# A nanobody against the endodeoxyribonuclease RusA

The target is the crossover junction endodeoxyribonuclease RusA from Bacteroidota.

Target sequence: MIPFDFVVKGPPVSQQTKKRARLQAWKQRVRQAAQIYWPAGDPPSADELTIIVTNFYEDAAPDVDNIVKPIQDALIGVVYNDDSQITDCMTKKRKITGSFKVKGLSRAMADGFVMDADFIHVKVILSTNFEEI

Starting nanobody, numbered sequentially along the chain: EVQLQESGGGLVQAGGSLRLSCAASGSITSNALSGWYRQAPGKQREVVAVILSPEAIYYVDSVKGRFTISRDNAKNTVYLQMNSLKPEDTAVYYCNVKNLDRRSKNEWGKGTLVTVSS

Predicted structure:
Amino acid sequence: MIPFDFVVKGPPVSQQTKKRARLQAWKQRVRQAAQIYWPAGDPPSADELTIIVTNFYEDAAPDVDNIVKPIQDALIGVVYNDDSQITDCMTKKRKITGSFKVKGLSRAMADGFVMDADFIHVKVILSTNFEEI
Amino acid sequence: EVQLQESGGGLVQAGGSLRLSCAASGSITSNALSGWYRQAPGKQREVVAVILSPEAIYYVDSVKGRFTISRDNAKNTVYLQMNSLKPEDTAVYYCNVKNLDRRSKNEWGKGTLVTVSS
Repeated sequence: MIPFDFVVKGPPVSQQTKKRARLQAWKQRVRQAAQIYWPAGDPPSADELTIIVTNFYEDAAPDVDNIVKPIQDALIGVVYNDDSQITDCMTKKRKITGSFKVKGLSRAMADGFVMDADFIHVKVILSTNFEEI
Repeated sequence: EVQLQESGGGLVQAGGSLRLSCAASGSITSNALSGWYRQAPGKQREVVAVILSPEAIYYVDSVKGRFTISRDNAKNTVYLQMNSLKPEDTAVYYCNVKNLDRRSKNEWGKGTLVTVSS
């Protein structure tokens, strides 16, 4: 059900990796994590969606543009039916020891912060407006 | 390193109140993740409440409106005010702190038992 969010233990695997087996394993971990939070019995959304990916890291992180595609692909068949449904994407990285503000703390984000590791927070919301470009 | 000591647990009748305290041996920084978890007999430890800032607080649905988490950084203490207690709240309550400003691991207390009699 949208809005939806989840976390998965990092570090994320870059789309540019030459180690294809690692990329596929990463996608499977993302998919399994999403399935834990996705309401049992709910079908994937048919709506147009916005995805927000935040990599919370301790030491180092890949560039933000290299992590989003594997994550988007992993959610096909769980959260949505086809990645063409994603009309907007925002990808961020935040150092856990750095300066950032969190407004409203979801169960998933709280789970992520309790991990002693990098984690990815993924939020999916309805795309509500196309006219402001 | 931070050591945590919980207090305030005990036996209380349903409808009563308790205030749990978690004293830290070191500084709880302004950007620390602090929380209370509980474990009932035969069940997995579950989150009760987590606070990162006054604007970023999470409560599990079963305690919303009844429990309040707060933090006093000057006293290095995290609190859980538990009102309108129910027998289902019976558990060992654990405190958790992680200073996000520093490269520290999660610190856990030893737990304090709360028993709510019907």

All structures and binding effects here are computed estimates that only experiments could confirm.

## Contacts from CDR2 and CDR3

Would changing the binder's glutamate 55 to histidine, tyrosine 58 to valine, arginine 103 to asparagine and asparagine 106 to tyrosine give a better binder? No, a far worse one is predicted, with no reliable pose. In the parent sequence, Tyr58 lies against target Leu105, Ser106 and Arg107, Arg103 pairs with target Asp59, and Glu55 and Asn106 make hydrogen bonds. Disturbing them all at once may be too much.

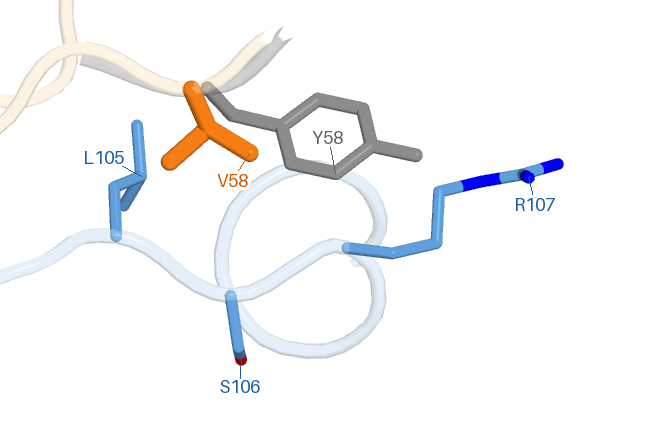
Tyrosine 58 to valine, overlaid on the earlier pose by target Leu105, Ser106 and Arg107, with the old side chain gray, the new orange and the target blue. In every panel, a dashed line is a polar contact in that particular model; the discussion ignores those that don't recur across predictions.

Does a mutant with leucine 100 to phenylalanine, aspartate 101 to tyrosine and lysine 105 to asparagine beat the parent sequence? No, it is predicted to bind more poorly. Phe100 retains target Phe113 and adds Ile96, while Tyr101 settles on target Thr97. However, Asn106 loses packing on target Val114 and a hydrogen bond to Asp116, which may outweigh those gains.

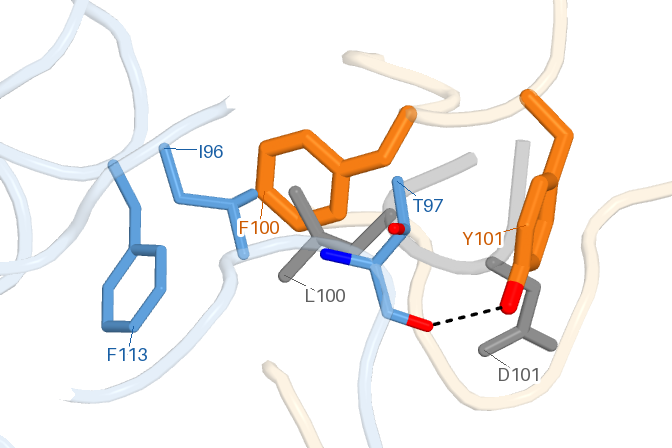
Leucine 100 to phenylalanine and aspartate 101 to tyrosine, with target Ile96, Thr97 and Phe113.

Is affinity lost or gained with glutamate 55 to serine, tyrosine 58 to tryptophan and asparagine 106 to arginine? Neither, by prediction. Ser55 keeps the backbone bond to target Gly104, and Trp58 covers the same residues as tyrosine. Arg106 gives up asparagine's hydrogen bonds, but a new salt bridge from Arg103 to target Glu58 may compensate.

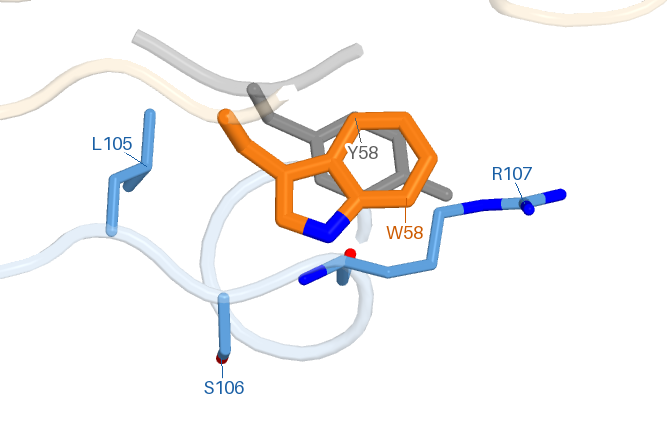
Tyrosine 58 to tryptophan, with target Leu105, Ser106 and Arg107.

Is binding worse with tyrosine 58 to phenylalanine, aspartate 101 to glycine, arginine 102 to serine and lysine 105 to arginine? No, it is predicted to be better, and this mutant becomes the parent sequence. Phe58 keeps its packing without the hydroxyl, while Ser102 only grazes the target. Flexible Gly101 makes a backbone hydrogen bond with target Ile96. Arg105 forms a salt bridge to target Glu58 and bonds to the backbone of Asp116, which lysine only brushed. These new polar contacts plausibly share the credit.

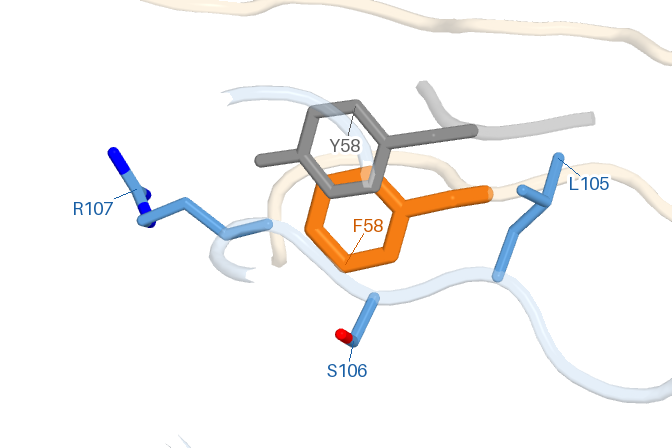
Tyrosine 58 to phenylalanine, with target Leu105, Ser106 and Arg107.

## Around binder position 106

What is the verdict on serine 102 to histidine, arginine 105 to lysine and asparagine 106 to serine? Unfavourable; predicted binding goes down. His102 and Lys105 make no lasting contact. Asn106 had bonded to target Asp116 and the backbone of Phe113 and Val114, whereas Ser106 merely skims Val114. Keeping the positive charge at 105 seems insufficient here.

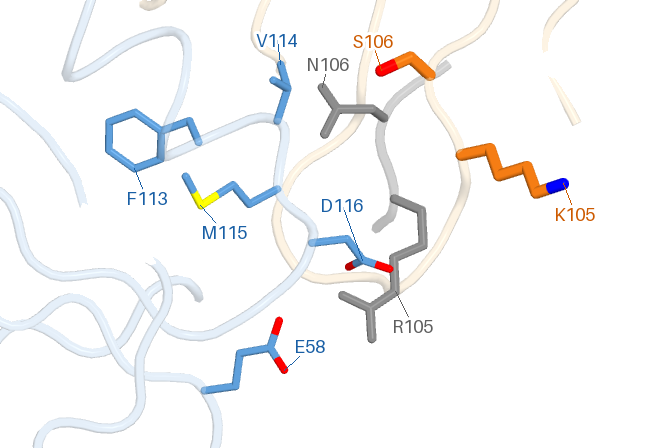
Asparagine 106 to serine and arginine 105 to lysine, with target Glu58 and Phe113 through Asp116.

Would leucine 52 to isoleucine, arginine 103 to asparagine and asparagine 106 to glycine improve the binder? No, the prediction is far worse. All three positions lose hold of the target. Neutral Asn103 cannot form the salt bridge to target Asp59, and Gly106 has no side chain to replace asparagine's amide.

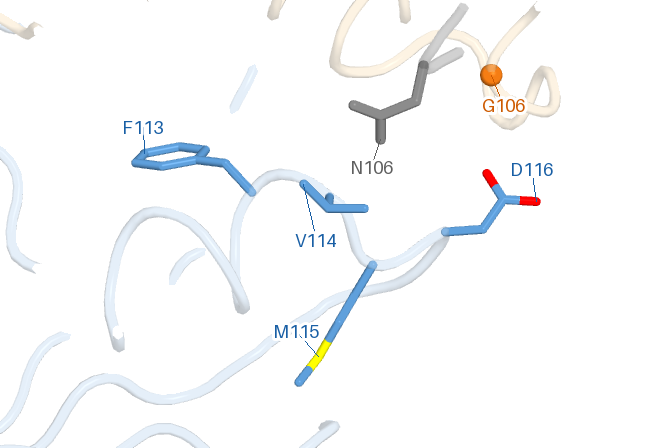
Asparagine 106 to glycine, with target Phe113 through Asp116.

Is a mutant with alanine 56 to aspartate, glycine 101 to aspartate, serine 102 to arginine and asparagine 106 to serine the better binder? No, it is predicted to be poorer. Asp56 adds hydrogen bonds to the backbone of target Gly104 and Leu105. But Asp101 loses the bond to target Ile96, and Ser106 holds only target Asp116, so the CDR3 losses may dominate.

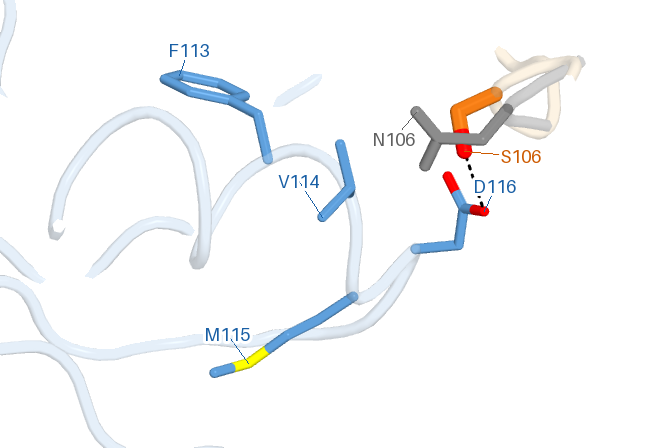
Asparagine 106 to serine, with target Phe113 through Asp116.

How does affinity respond to valine 50 to threonine, isoleucine 51 to threonine, glycine 101 to glutamate and asparagine 106 to aspartate? Predicted affinity falls steeply. Polar Thr50 loosens valine's packing on target Leu105 and Ala110, and Glu101 loses the bond to target Ile96. Asp106 lacks the amide's hydrogen-bond donor and may be repelled by target Asp116.

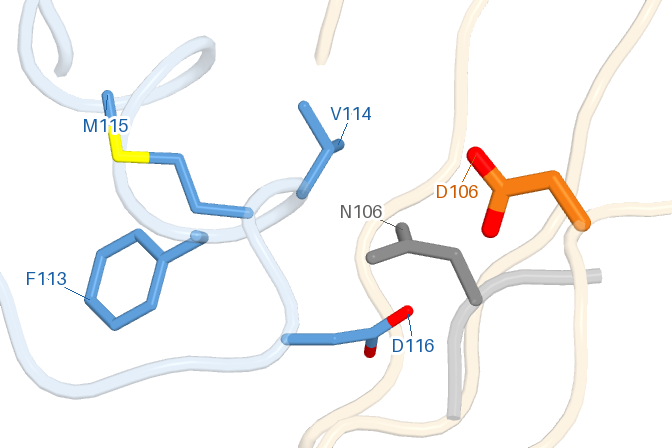
Asparagine 106 to aspartate, with target Phe113 through Asp116.

## The hydrophobic surface and its polar border

Is binding worse with leucine 33 to phenylalanine, phenylalanine 58 to tyrosine and arginine 105 to serine? Yes, it is predicted to be worse. Bulkier Phe33 trades target Leu105 for Val114, while Tyr58 packs as before. Short Ser105 no longer reaches target Glu58 or Asp116, and Lys98 loses its salt bridge to the latter, a plausible further cost.

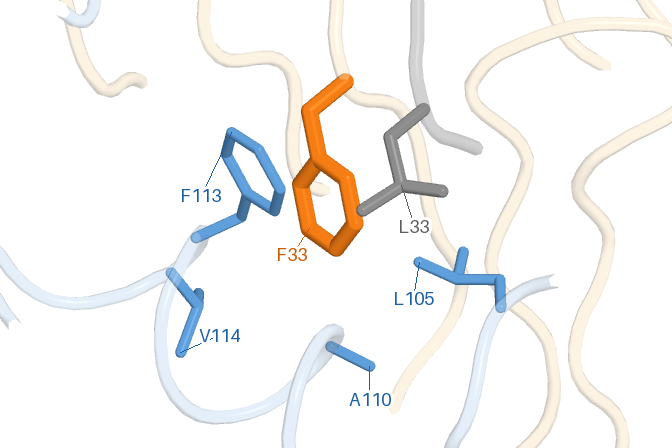
Leucine 33 to phenylalanine, with target Leu105, Ala110, Phe113 and Val114.

What verdict goes to glycine 101 to asparagine, serine 102 to arginine, arginine 105 to lysine and asparagine 106 to serine? Unfavourable, with lower computed binding. Asn101 loses the backbone bond to target Ile96, and Lys105 and Ser106 again let go of target Asp116. New CDR2 contacts with target Val102 and Gly104 apparently cannot compensate.

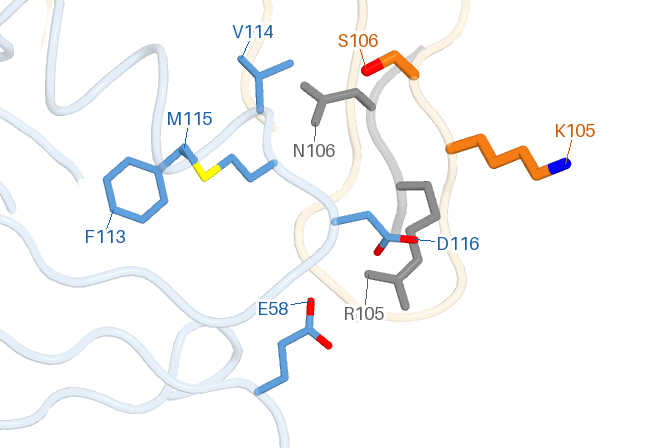
Asparagine 106 to serine and arginine 105 to lysine, with target Glu58 and Phe113 through Asp116.

Would leucine 52 to glycine, leucine 100 to aspartate, glycine 101 to arginine and serine 104 to aspartate make a better binder? No, a much worse one is expected. The leucines had covered target Val102 and Phe113, hydrophobic partners poorly served by glycine or a charged side chain. Arg101 also loses the bond to target Ile96.

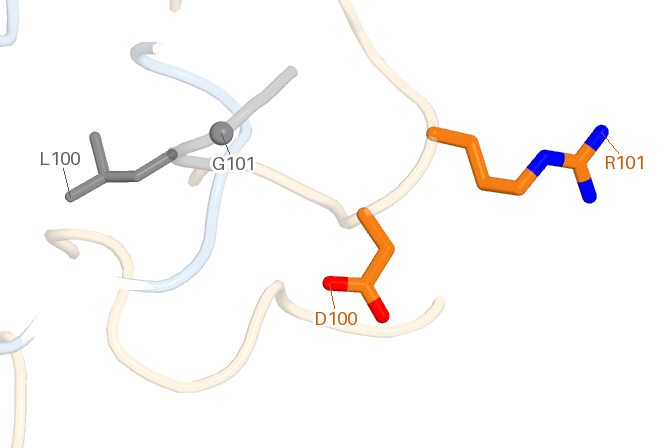
Leucine 100 to aspartate and glycine 101 to arginine, with the old binder overlaid on the new pose and no target residue near enough to draw.

Does the parent sequence improve with leucine 33 to valine, isoleucine 51 to lysine, leucine 52 to glycine and phenylalanine 58 to leucine? No, predicted binding is far poorer, and the pose moves. Val33 keeps only target Phe113, Gly52 leaves target Val102, and Leu58 misses target Arg107. Smaller side chains probably underfill this surface.

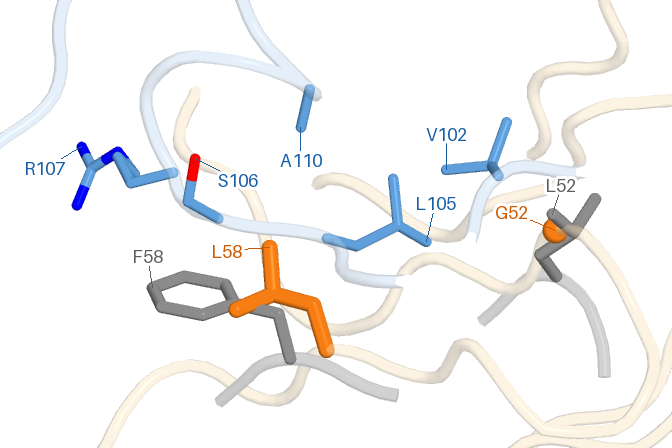
Phenylalanine 58 to leucine and leucine 52 to glycine, with target Val102, Leu105, Ser106, Arg107 and Ala110.

Does affinity rise or fall with serine 34 to valine, glycine 101 to aspartate, arginine 105 to lysine and asparagine 106 to serine? It is predicted to fall. Position 34 stays off the interface. Lys105 and Ser106 both reach target Asp116 this time, but their predecessors' bonds to target Glu58, Phe113 and Val114 disappear, as does the link from position 101 to target Ile96.

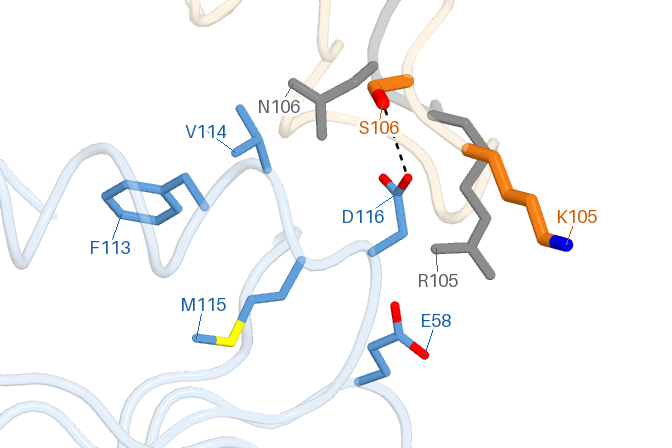
Asparagine 106 to serine and arginine 105 to lysine, with target Glu58 and Phe113 through Asp116.

Is binding worse with phenylalanine 58 to leucine, leucine 100 to tryptophan and serine 104 to arginine? Yes, far worse by prediction. The binder shifts, and Trp100 lies on target Glu58 and Ile96 instead of Phe113. Leu58 loses target Ser106, and Leu33, Val47 and Val50 all shed packing. Tryptophan may be too large for the original seat.

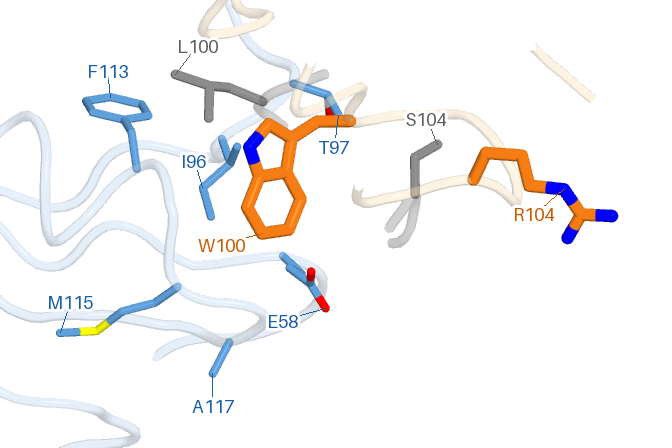
Leucine 100 to tryptophan and serine 104 to arginine, with the old binder overlaid on the new pose near target Glu58, Ile96 and Phe113.

How do leucine 33 to proline, asparagine 96 to aspartate, serine 104 to aspartate and asparagine 106 to aspartate fare? Very unfavourably; modelled binding drops sharply and the pose changes. Pro33 retains only target Phe113, and none of the new aspartates holds a contact. Added negative charge probably suits the surroundings of target Asp116 badly.

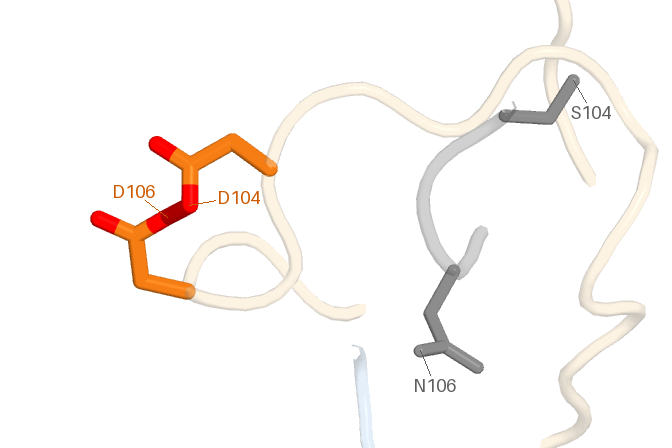
Asparagine 106 to aspartate and serine 104 to aspartate, with the old binder overlaid on the new pose and no target residue near enough to draw.

## Around binder position 52

Would leucine 52 to isoleucine, glycine 101 to aspartate and arginine 105 to lysine give a better binder? No, a worse one is predicted. Ile52 keeps target Val102 and adds Leu105. Yet Asp101 and Lys105 lose the bonds to target Ile96, Glu58 and Asp116, the likelier source of the decline.

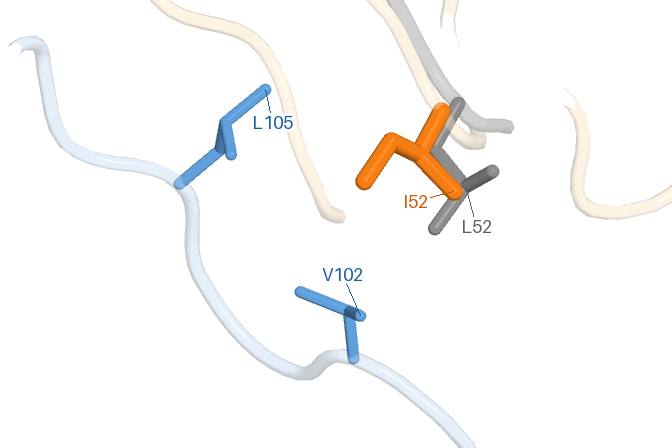
Leucine 52 to isoleucine, with target Val102 and Leu105.

Is a mutant with leucine 52 to aspartate, serine 53 to asparagine, serine 102 to arginine and asparagine 106 to serine the better binder? No, it is computed to be poorer. Charged Asp52 only brushes the hydrophobic target Val102 and Leu105. Ser106 keeps target Asp116 but loses Phe113 and Val114, while positions 53 and 102 make little or no contact.

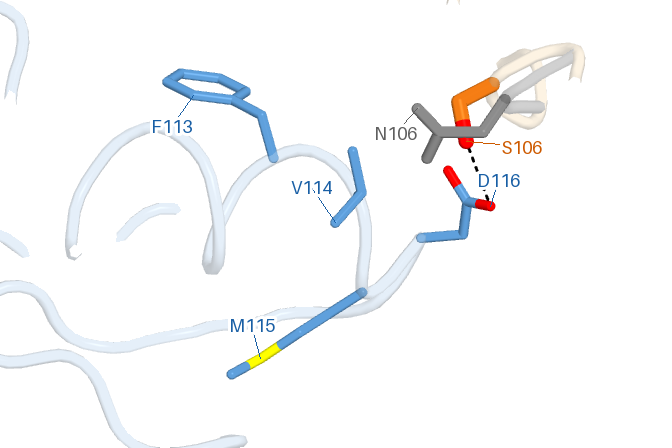
Asparagine 106 to serine, with target Phe113 through Asp116.

Is affinity lost or gained with leucine 52 to isoleucine, glutamate 55 to aspartate and alanine 56 to aspartate? A gain is predicted, and these mutations are kept. Ile52 packs on target Val102 and Leu105, while Asp55 stays clear. Where alanine hardly touched, Asp56 lies along target Lys103 to Leu105 and bonds to the backbone of Gly104 and Leu105. Ile52 and Asp56 each appeared earlier in weaker mutants with altered CDR3 loops, which suggests they help when CDR3 is preserved, though neither is tested alone.

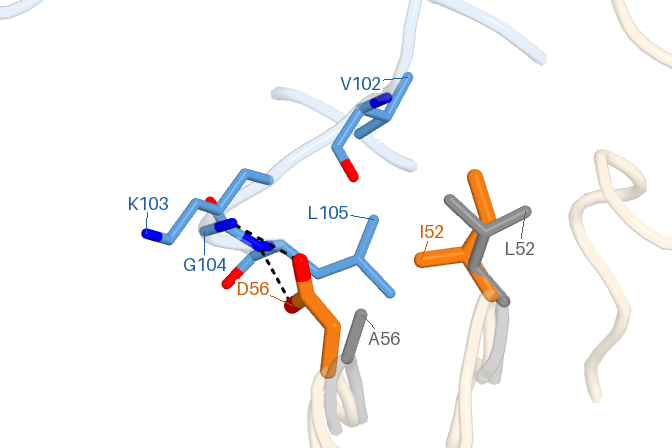
Alanine 56 to aspartate and leucine 52 to isoleucine, with target Val102 through Leu105.

## What RusA wants from a binder

This last mutant is the best overall, with a confidently modelled interface and predicted binding far better than the starting nanobody's.

Final sequence: EVQLQESGGGLVQAGGSLRLSCAASGSITSNALSGWYRQAPGKQREVVAVIISPDDIFYVDSVKGRFTISRDNAKNTVYLQMNSLKPEDTAVYYCNVKNLGSRSRNEWGKGTLVTVSS

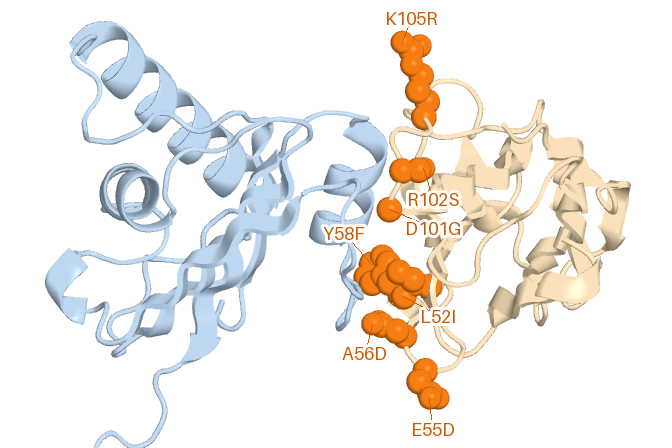
The final complex, with the target pale blue, the binder pale orange and side chains that differ from the start as orange spheres.

The predictions favour hydrophobic cover for target Val102, Leu105 and Phe113, supplied by the binder's Leu33, Val50, Ile52 and Leu100. An aromatic ring at binder position 58 suits target Leu105 through Arg107, and aspartate at 56 suits the backbone of target Gly104 and Leu105.

In CDR3, they favour glycine at 101 for its backbone bond to target Ile96, and positive side chains facing the target's acids: Lys98 and Arg105 at Asp116, and Arg103 at Asp59. Asparagine at 106 ties together target Phe113, Val114 and Asp116, and arginine is its only replacement seen without a predicted loss.

Because the mutations come in groups, individual blame is uncertain. Still, the predictions argue against shrinking or charging the hydrophobic residues, replacing Gly101 or Arg105, and adding acidic side chains near target Asp116.